Nanobody substitutions against a Moraxella Fis-like protein

The binder covers a largely helical surface, with adjoining loops, on a putative Fis-like DNA-binding protein from Moraxella. This surface mixes acidic, basic and nonpolar side chains, and the binder, a nanobody (VHH), meets it with all three CDR loops and part of its framework. The structures and binding effects described here are computed predictions, not experimental measurements.

Target sequence: MIDYTKTPDQPLSVYVEHAVQKFFENADTEHAGRLYEVFLHDLEQSLFAATLRHTNGNQSKTAELLGMNRGTLRTKLKFHGLI

Starting nanobody: QWQLVESGGGLVQAGGSLRLSCTASGFTISTNRMAWYRQTAGNEREWVAFIYRRGYPVYAKSVKGRFTISRDNAKNTVYLQMNSLKPEDTAVYYCATRRVSWRPEDNKDYWGQGTPVTVSS

Backbone model:
Amino acid sequence: MIDYTKTPDQPLSVYVEHAVQKFFENADTEHAGRLYEVFLHDLEQSLFAATLRHTNGNQSKTAELLGMNRGTLRTKLKFHGLI
Amino acid sequence: QWQLVESGGGLVQAGGSLRLSCTASGFTISTNRMAWYRQTAGNEREWVAFIYRRGYPVYAKSVKGRFTISRDNAKNTVYLQMNSLKPEDTAVYYCATRRVSWRPEDNKDYWGQGTPVTVSS
């Protein structure tokens, strides 16, 4: 079992591949038509939470770091319950 | 205080149906991914179904085609409709959610008390 909290040396893509592999191993995917939205939801929630933590809650700086429009980021942050 | 309260468990014959409910207080379920887990005697809790904020469900392979997760945001309640029940579905069923925050100290898992389901042959 890989402990992702203790192995920061791997590229992000390796962690994402492992997470997606685990999902397909355990989940019913035969009738799933919205997995992109499922994966994107989890990715966005984690990404925004971690970046806001890095900026101590500064939404403008978070938008700048992510290269996102401030209004777009704010809408997504509200959607994810982060503000 | 975030709180989850399950109800609807009981004894049912194999092939029967049961509907579980989970009412949330202290937060609005529309802002959270909600989940059902179950636990059999001597085993770890296993996930059964998630429902994402836009209403997208994800199911474990073991319950595919038999269980349906849904929610009513106006009632702040999540449901698990369990059809074609089998003895191996016997478990304590838990409603759960994770509070996700950019502050690490506010990240927390919340669980209901559990509602027992027994499926007899």

Residues are numbered sequentially along each chain, without an antibody numbering scheme. All substitutions are in the binder, and target residues are marked as such. Each variant is built on and compared with the baseline, the best design so far.

1. What does P57L do in CDR2? Result: It is predicted to impair binding. P57 has no stable contact with the target, yet the leucine variant cannot be placed reliably. Proline restricts the backbone, so it may help shape the loop for its neighbours.

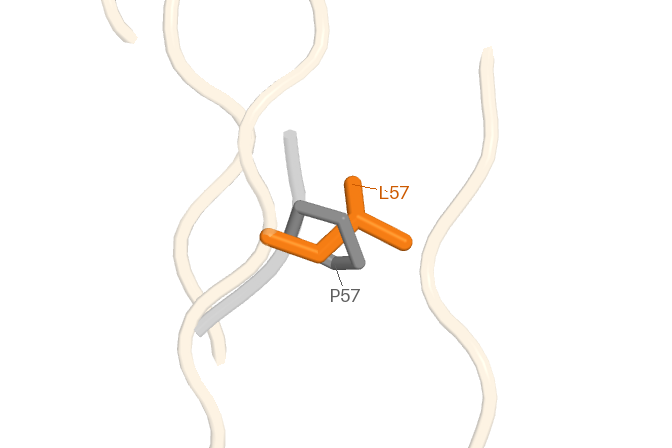
P57L is overlaid on the earlier pose, old side chain gray and new orange, with no target residue (blue in other close-ups) near enough to draw. Dashes in these pictures mark polar contacts in a single prediction; the text follows the consensus of the predictions, so the two can differ.

2. How does R33S+P104N, in CDR1 and CDR3, fare? Result: The variant ranks lower. In the baseline, R33 forms a salt bridge with target D42 and P104 rests against target R53. Serine removes a charge and asparagine frees the backbone, but the variant's placement is uncertain and neither change can be singled out.

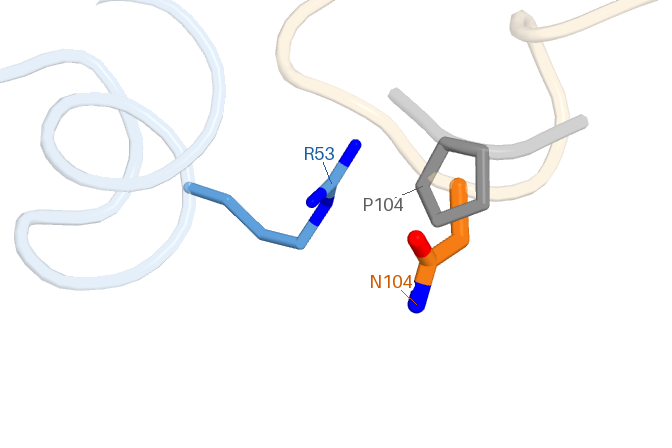
P104N is shown beside target R53.

3. What follows from exchanging aromatics with Y52W+W102Y? Result: This is a poorer predicted binder. Y52 in CDR2 lies against target V38, H41 and D42 and hydrogen-bonds to the last, while W102 in CDR3 spans target A49, L52, R53, N56 and G57. No dependable pose emerges after the exchange, suggesting that at least one site needs more than just an aromatic ring.

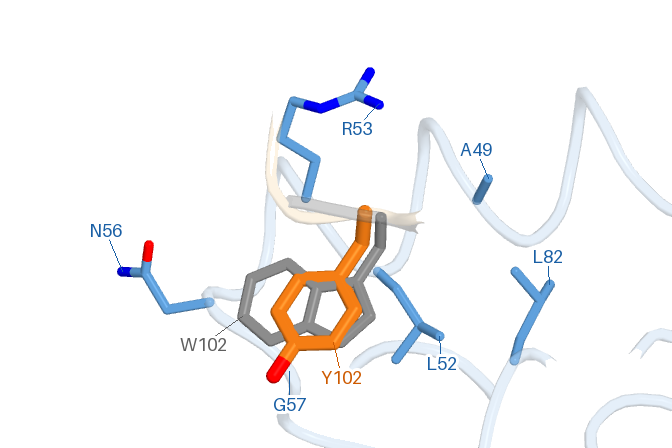
W102Y is shown with target A49, L52, R53, N56 and G57.

4. What happens when R54G+S101A trims side chains in CDR2 and CDR3? Result: The pair is expected to hurt greatly. Beforehand, R54 leans on target F79 and the backbone of S101 hydrogen-bonds to target R53. Lost packing or a looser loop could be responsible, but the new contacts cannot be modelled with confidence.

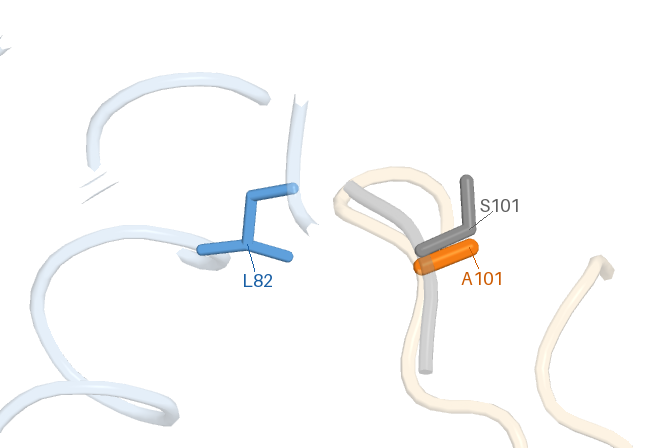
S101A is shown near target L82.

5. How does R53I in CDR2 compare? Result: It is predicted to improve binding and becomes the baseline. The binder's arginine contacts target F79 and hydrogen-bonds to its backbone. Isoleucine gives up that bond but touches both target H41 and F79, and binder T31 gains contact with target G81. A compact nonpolar side chain may suit these two rings better.

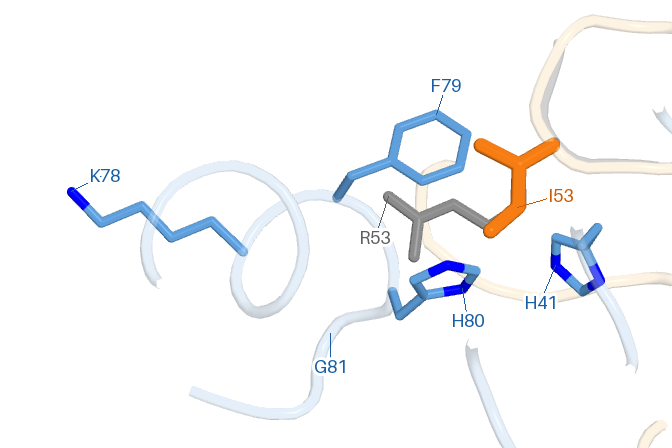
R53I is shown with target H41, F79 and G81.

6. What is the effect of R33K, which keeps the positive charge in CDR1? Result: The variant ranks lower. Lysine forms a salt bridge with target D42 just as arginine does, so the contacts do not explain the drop.

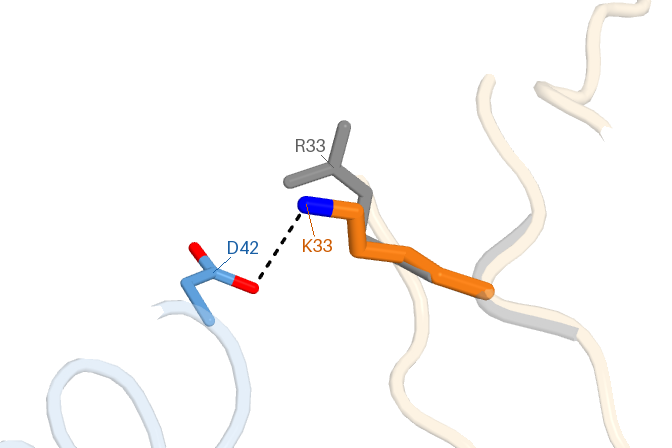
R33K is shown beside target D42.

7. What does an acid in CDR2, I53D, do? Result: It is expected to hurt. Aspartate only grazes target H41 and F79, and binder T31 leaves target G81. Binder Y56 trades packing against target E37 for V38 and gains hydrogen bonds to the target backbone, while binder V58 loses target V38. The loss of nonpolar packing plausibly outweighs the new bonds.

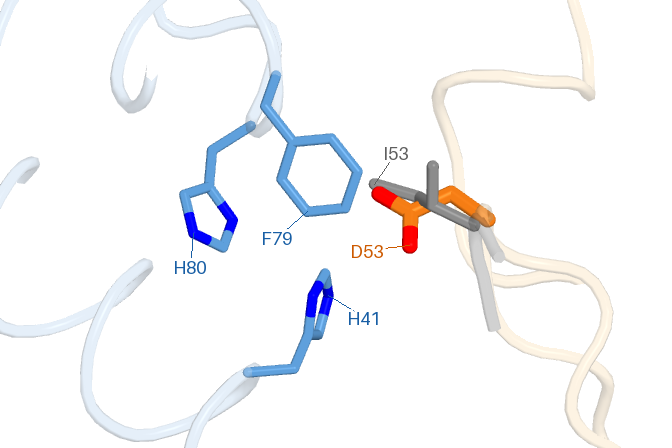
I53D is shown with target H41, F79 and H80.

8. Where does I53R+Y56F, both in CDR2, rank? Result: It ranks far lower. Arginine regains its bond to the backbone of target F79. Phenylalanine, lacking the hydroxyl, loses the hydrogen bond to target E37 and lies against target A32, R34 and V38. Binder Y52 also loses target D42, and binder T31 loses target G81. Undoing the earlier gain probably accounts for part of the fall, and the lost bonds to the target's acids may add to it.

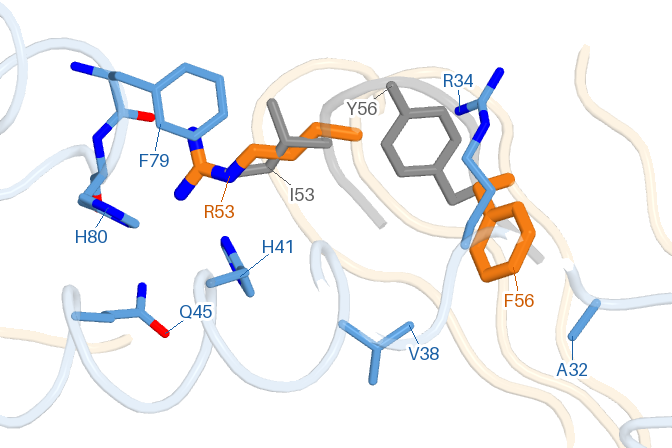
I53R+Y56F is shown with target A32, R34, V38, H41 and F79.

9. How does V100Q in CDR3 fare? Result: The variant is a far poorer predicted binder. Valine sits against target Q45, whereas the glutamine variant has no reliable pose. A longer, polar side chain may fit this spot badly.

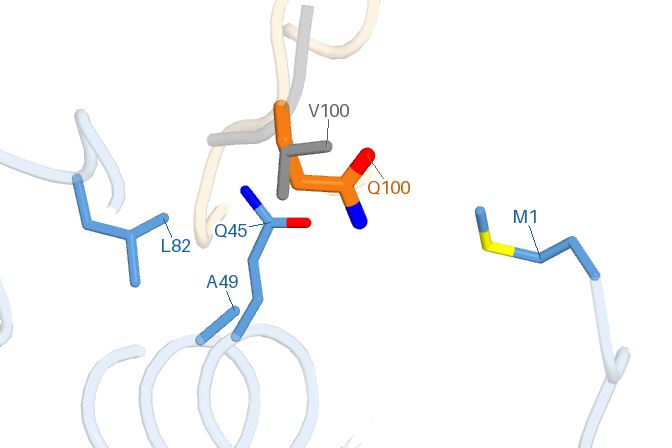
V100Q is shown with target Q45, A49 and L82.

10. What happens with proline in CDR2, I53P? Result: It is expected to help, and this variant becomes the baseline. Proline meets target H41 and F79 as isoleucine does, so contacts alone do not explain the gain. Its ring may steady the loop while still offering a nonpolar surface.

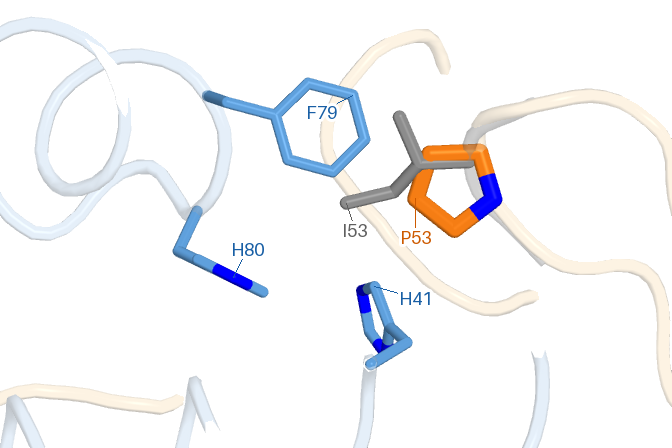
I53P is shown with target H41, F79 and H80.

11. What does T31V+Y52H do across CDR1 and CDR2? Result: It is predicted to impair binding. Binder position 31 only brushes the target with either side chain. Histidine keeps tyrosine's contacts with target V38 and H41 but loses target D42, and binder F50 replaces V58 against target V38. The missing hydrogen bond is a plausible cause, though the substitutions are not tested separately.

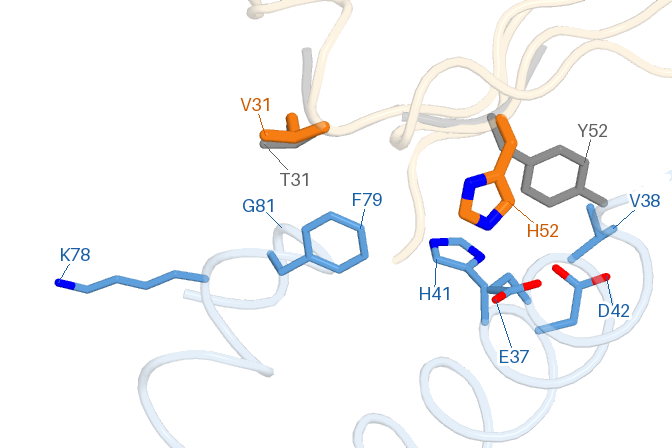
T31V+Y52H is shown with target V38, H41, D42 and F79.

12. How do two leucines, V58L+W102L, compare? Result: The variant ranks lower. In CDR2, L58 keeps valine's contacts with target F23 and V38. In CDR3, L102 retains target L52 and R53 but gives up target A49, N56 and G57. Binder P104 also leaves target R53, although binder Y56 gains a hydrogen bond to target E37. The reduced CDR3 coverage may be the cost.

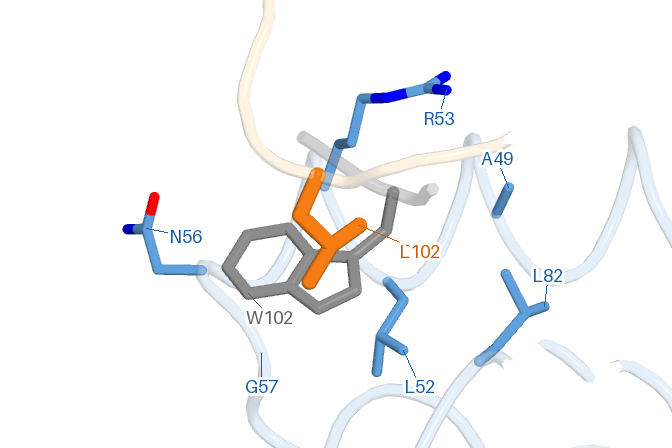
W102L is shown with target A49, L52, R53, N56 and G57.

13. What about W102T alone? Result: This is a poorer predicted binder. Threonine touches target A49 and L52, and its backbone hydrogen-bonds to target R53, but it no longer reaches target N56 or G57. As a single substitution, it supports the inference that this patch favors tryptophan's broad ring system.

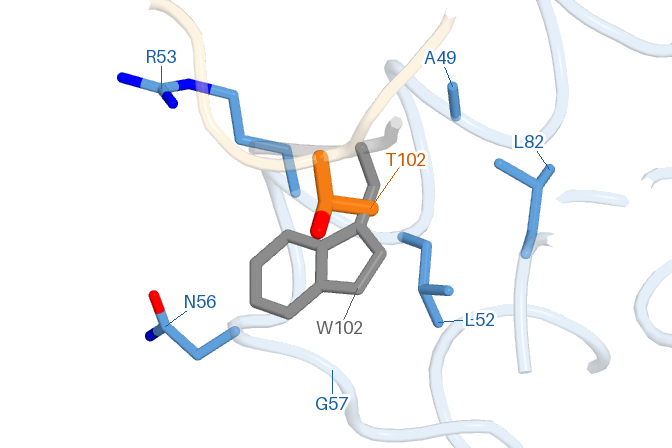
W102T is shown with target A49, L52, R53, N56 and G57.

14. What comes of I29V+N107D, in CDR1 and CDR3? Result: The variant is a better predicted binder, and both substitutions enter the baseline. Neither position holds a lasting target contact before or after, so the contacts offer no explanation. An indirect effect on loop shape or charge is possible, from either change or both.

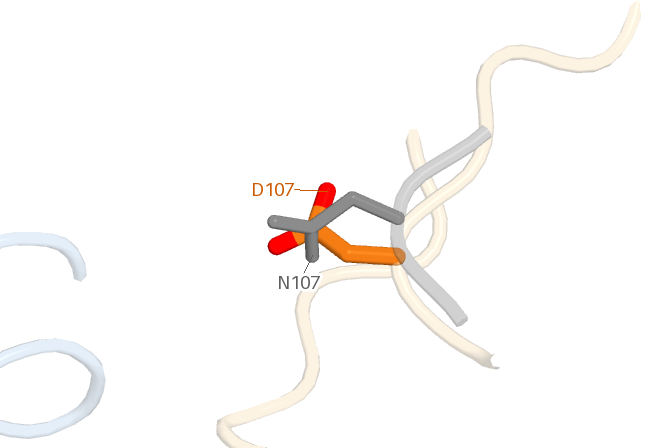
N107D is shown with no target residue near enough to draw.

15. How does adding opposite charges with T31D+Y52R turn out? Result: It is predicted to impair binding severely. D31 loses threonine's faint contact with target F79. R52 keeps target V38 and forms a salt bridge with target D42, but binder R33 loses its own bridge to that acid. Binder positions 52 and 53 both leave target H41, and binder Y56 shifts from target E37 to A32. The two arginines may be competing for one carboxylate.

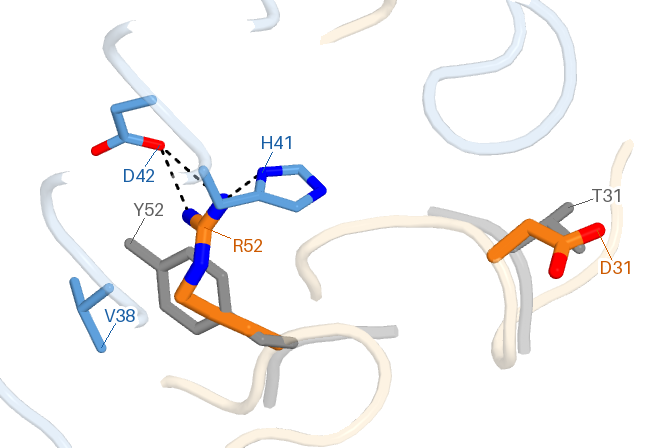
T31D+Y52R is shown with target V38, H41 and D42.

16. What is the effect of P53E in CDR2? Result: The variant ranks far lower. Proline rests on target H41 in this baseline, and glutamate keeps that contact, adds a hydrogen bond to it and reaches target F79. The added contacts do not explain the fall. Burying a charge may be costly here, since arginine, aspartate and glutamate each rank below a nonpolar residue, and losing proline's stiffness may matter too.

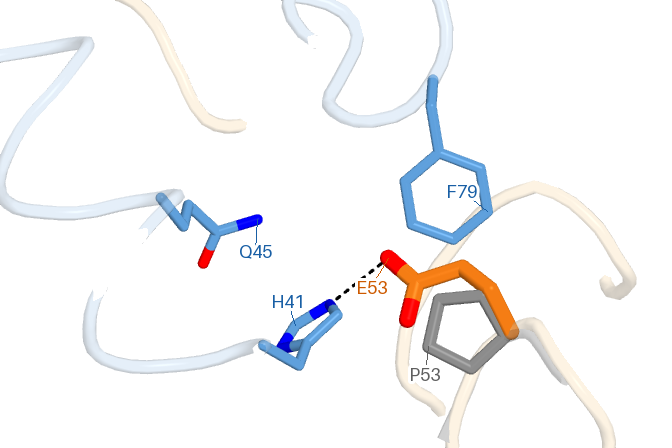
P53E is shown with target H41, Q45 and F79.

17. How does R33K fare on the current baseline? Result: It ranks about the same, and the baseline keeps arginine. Lysine again preserves the salt bridge with target D42. The same substitution ranks lower in variant 6, so its effect may depend on the surrounding sequence.

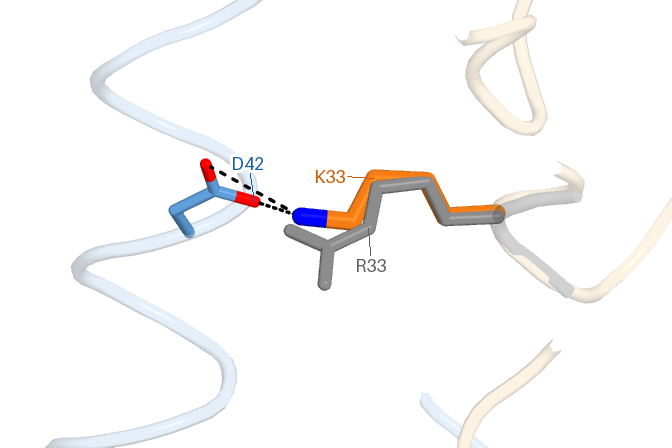
R33K is shown beside target D42.

18. What does Y52L+R54F do in CDR2? Result: The pair is expected to hurt greatly. Leucine keeps target V38 and H41 but loses the hydrogen bond to target D42. In this baseline R54 forms a salt bridge with target E37 and touches target F79, whereas phenylalanine simply lies against target R34 and E37. Binder Y56 moves from target E37 to V38, which binder V58 leaves. Removing polar partners from two acids at once is a likely reason.

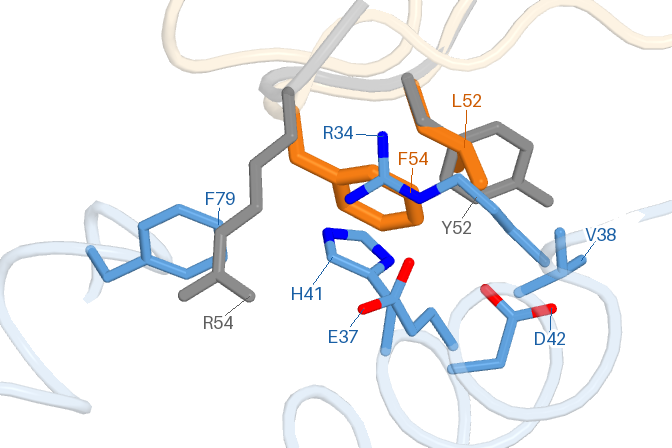
Y52L+R54F is shown with target R34, E37, V38, H41, D42 and F79.

The best design overall is variant 14, which carries I29V+R53P+N107D relative to the start. It is a far better predicted binder than the starting nanobody, and its interface is modelled with moderate confidence.

Final nanobody: QWQLVESGGGLVQAGGSLRLSCTASGFTVSTNRMAWYRQTAGNEREWVAFIYPRGYPVYAKSVKGRFTISRDNAKNTVYLQMNSLKPEDTAVYYCATRRVSWRPEDDKDYWGQGTPVTVSS

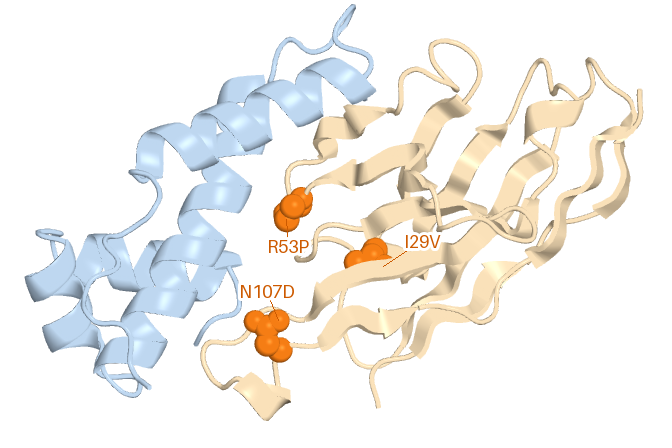
The final complex is shown with the target pale blue, the binder pale orange and the side chains that differ from the start as orange spheres.

What does this target want from a binder? The predictions favor polar partners for its acids: R33 and Y52 at target D42, and R54 and Y56 near target E37. At binder position 53, beside target H41 and F79, they favor a compact nonpolar residue, with proline ahead of isoleucine. In CDR3 they favor valine at 100 against target Q45, and tryptophan at 102 across the patch around target L52 and R53. V29 and D107 are favored as a pair, for reasons unknown. Binder W47, Y59, K61 and K64 cover the target stretch from F24 to E30, but no variant tests them.

The predictions advise against a charge at binder position 53, glutamine at 100, a smaller side chain at 102 and leucine in place of P57. They also disfavor combinations that strip hydrogen bonds or salt bridges from target E37 and D42, although the evidence for binder positions 52, 54 and 56 comes only from paired substitutions.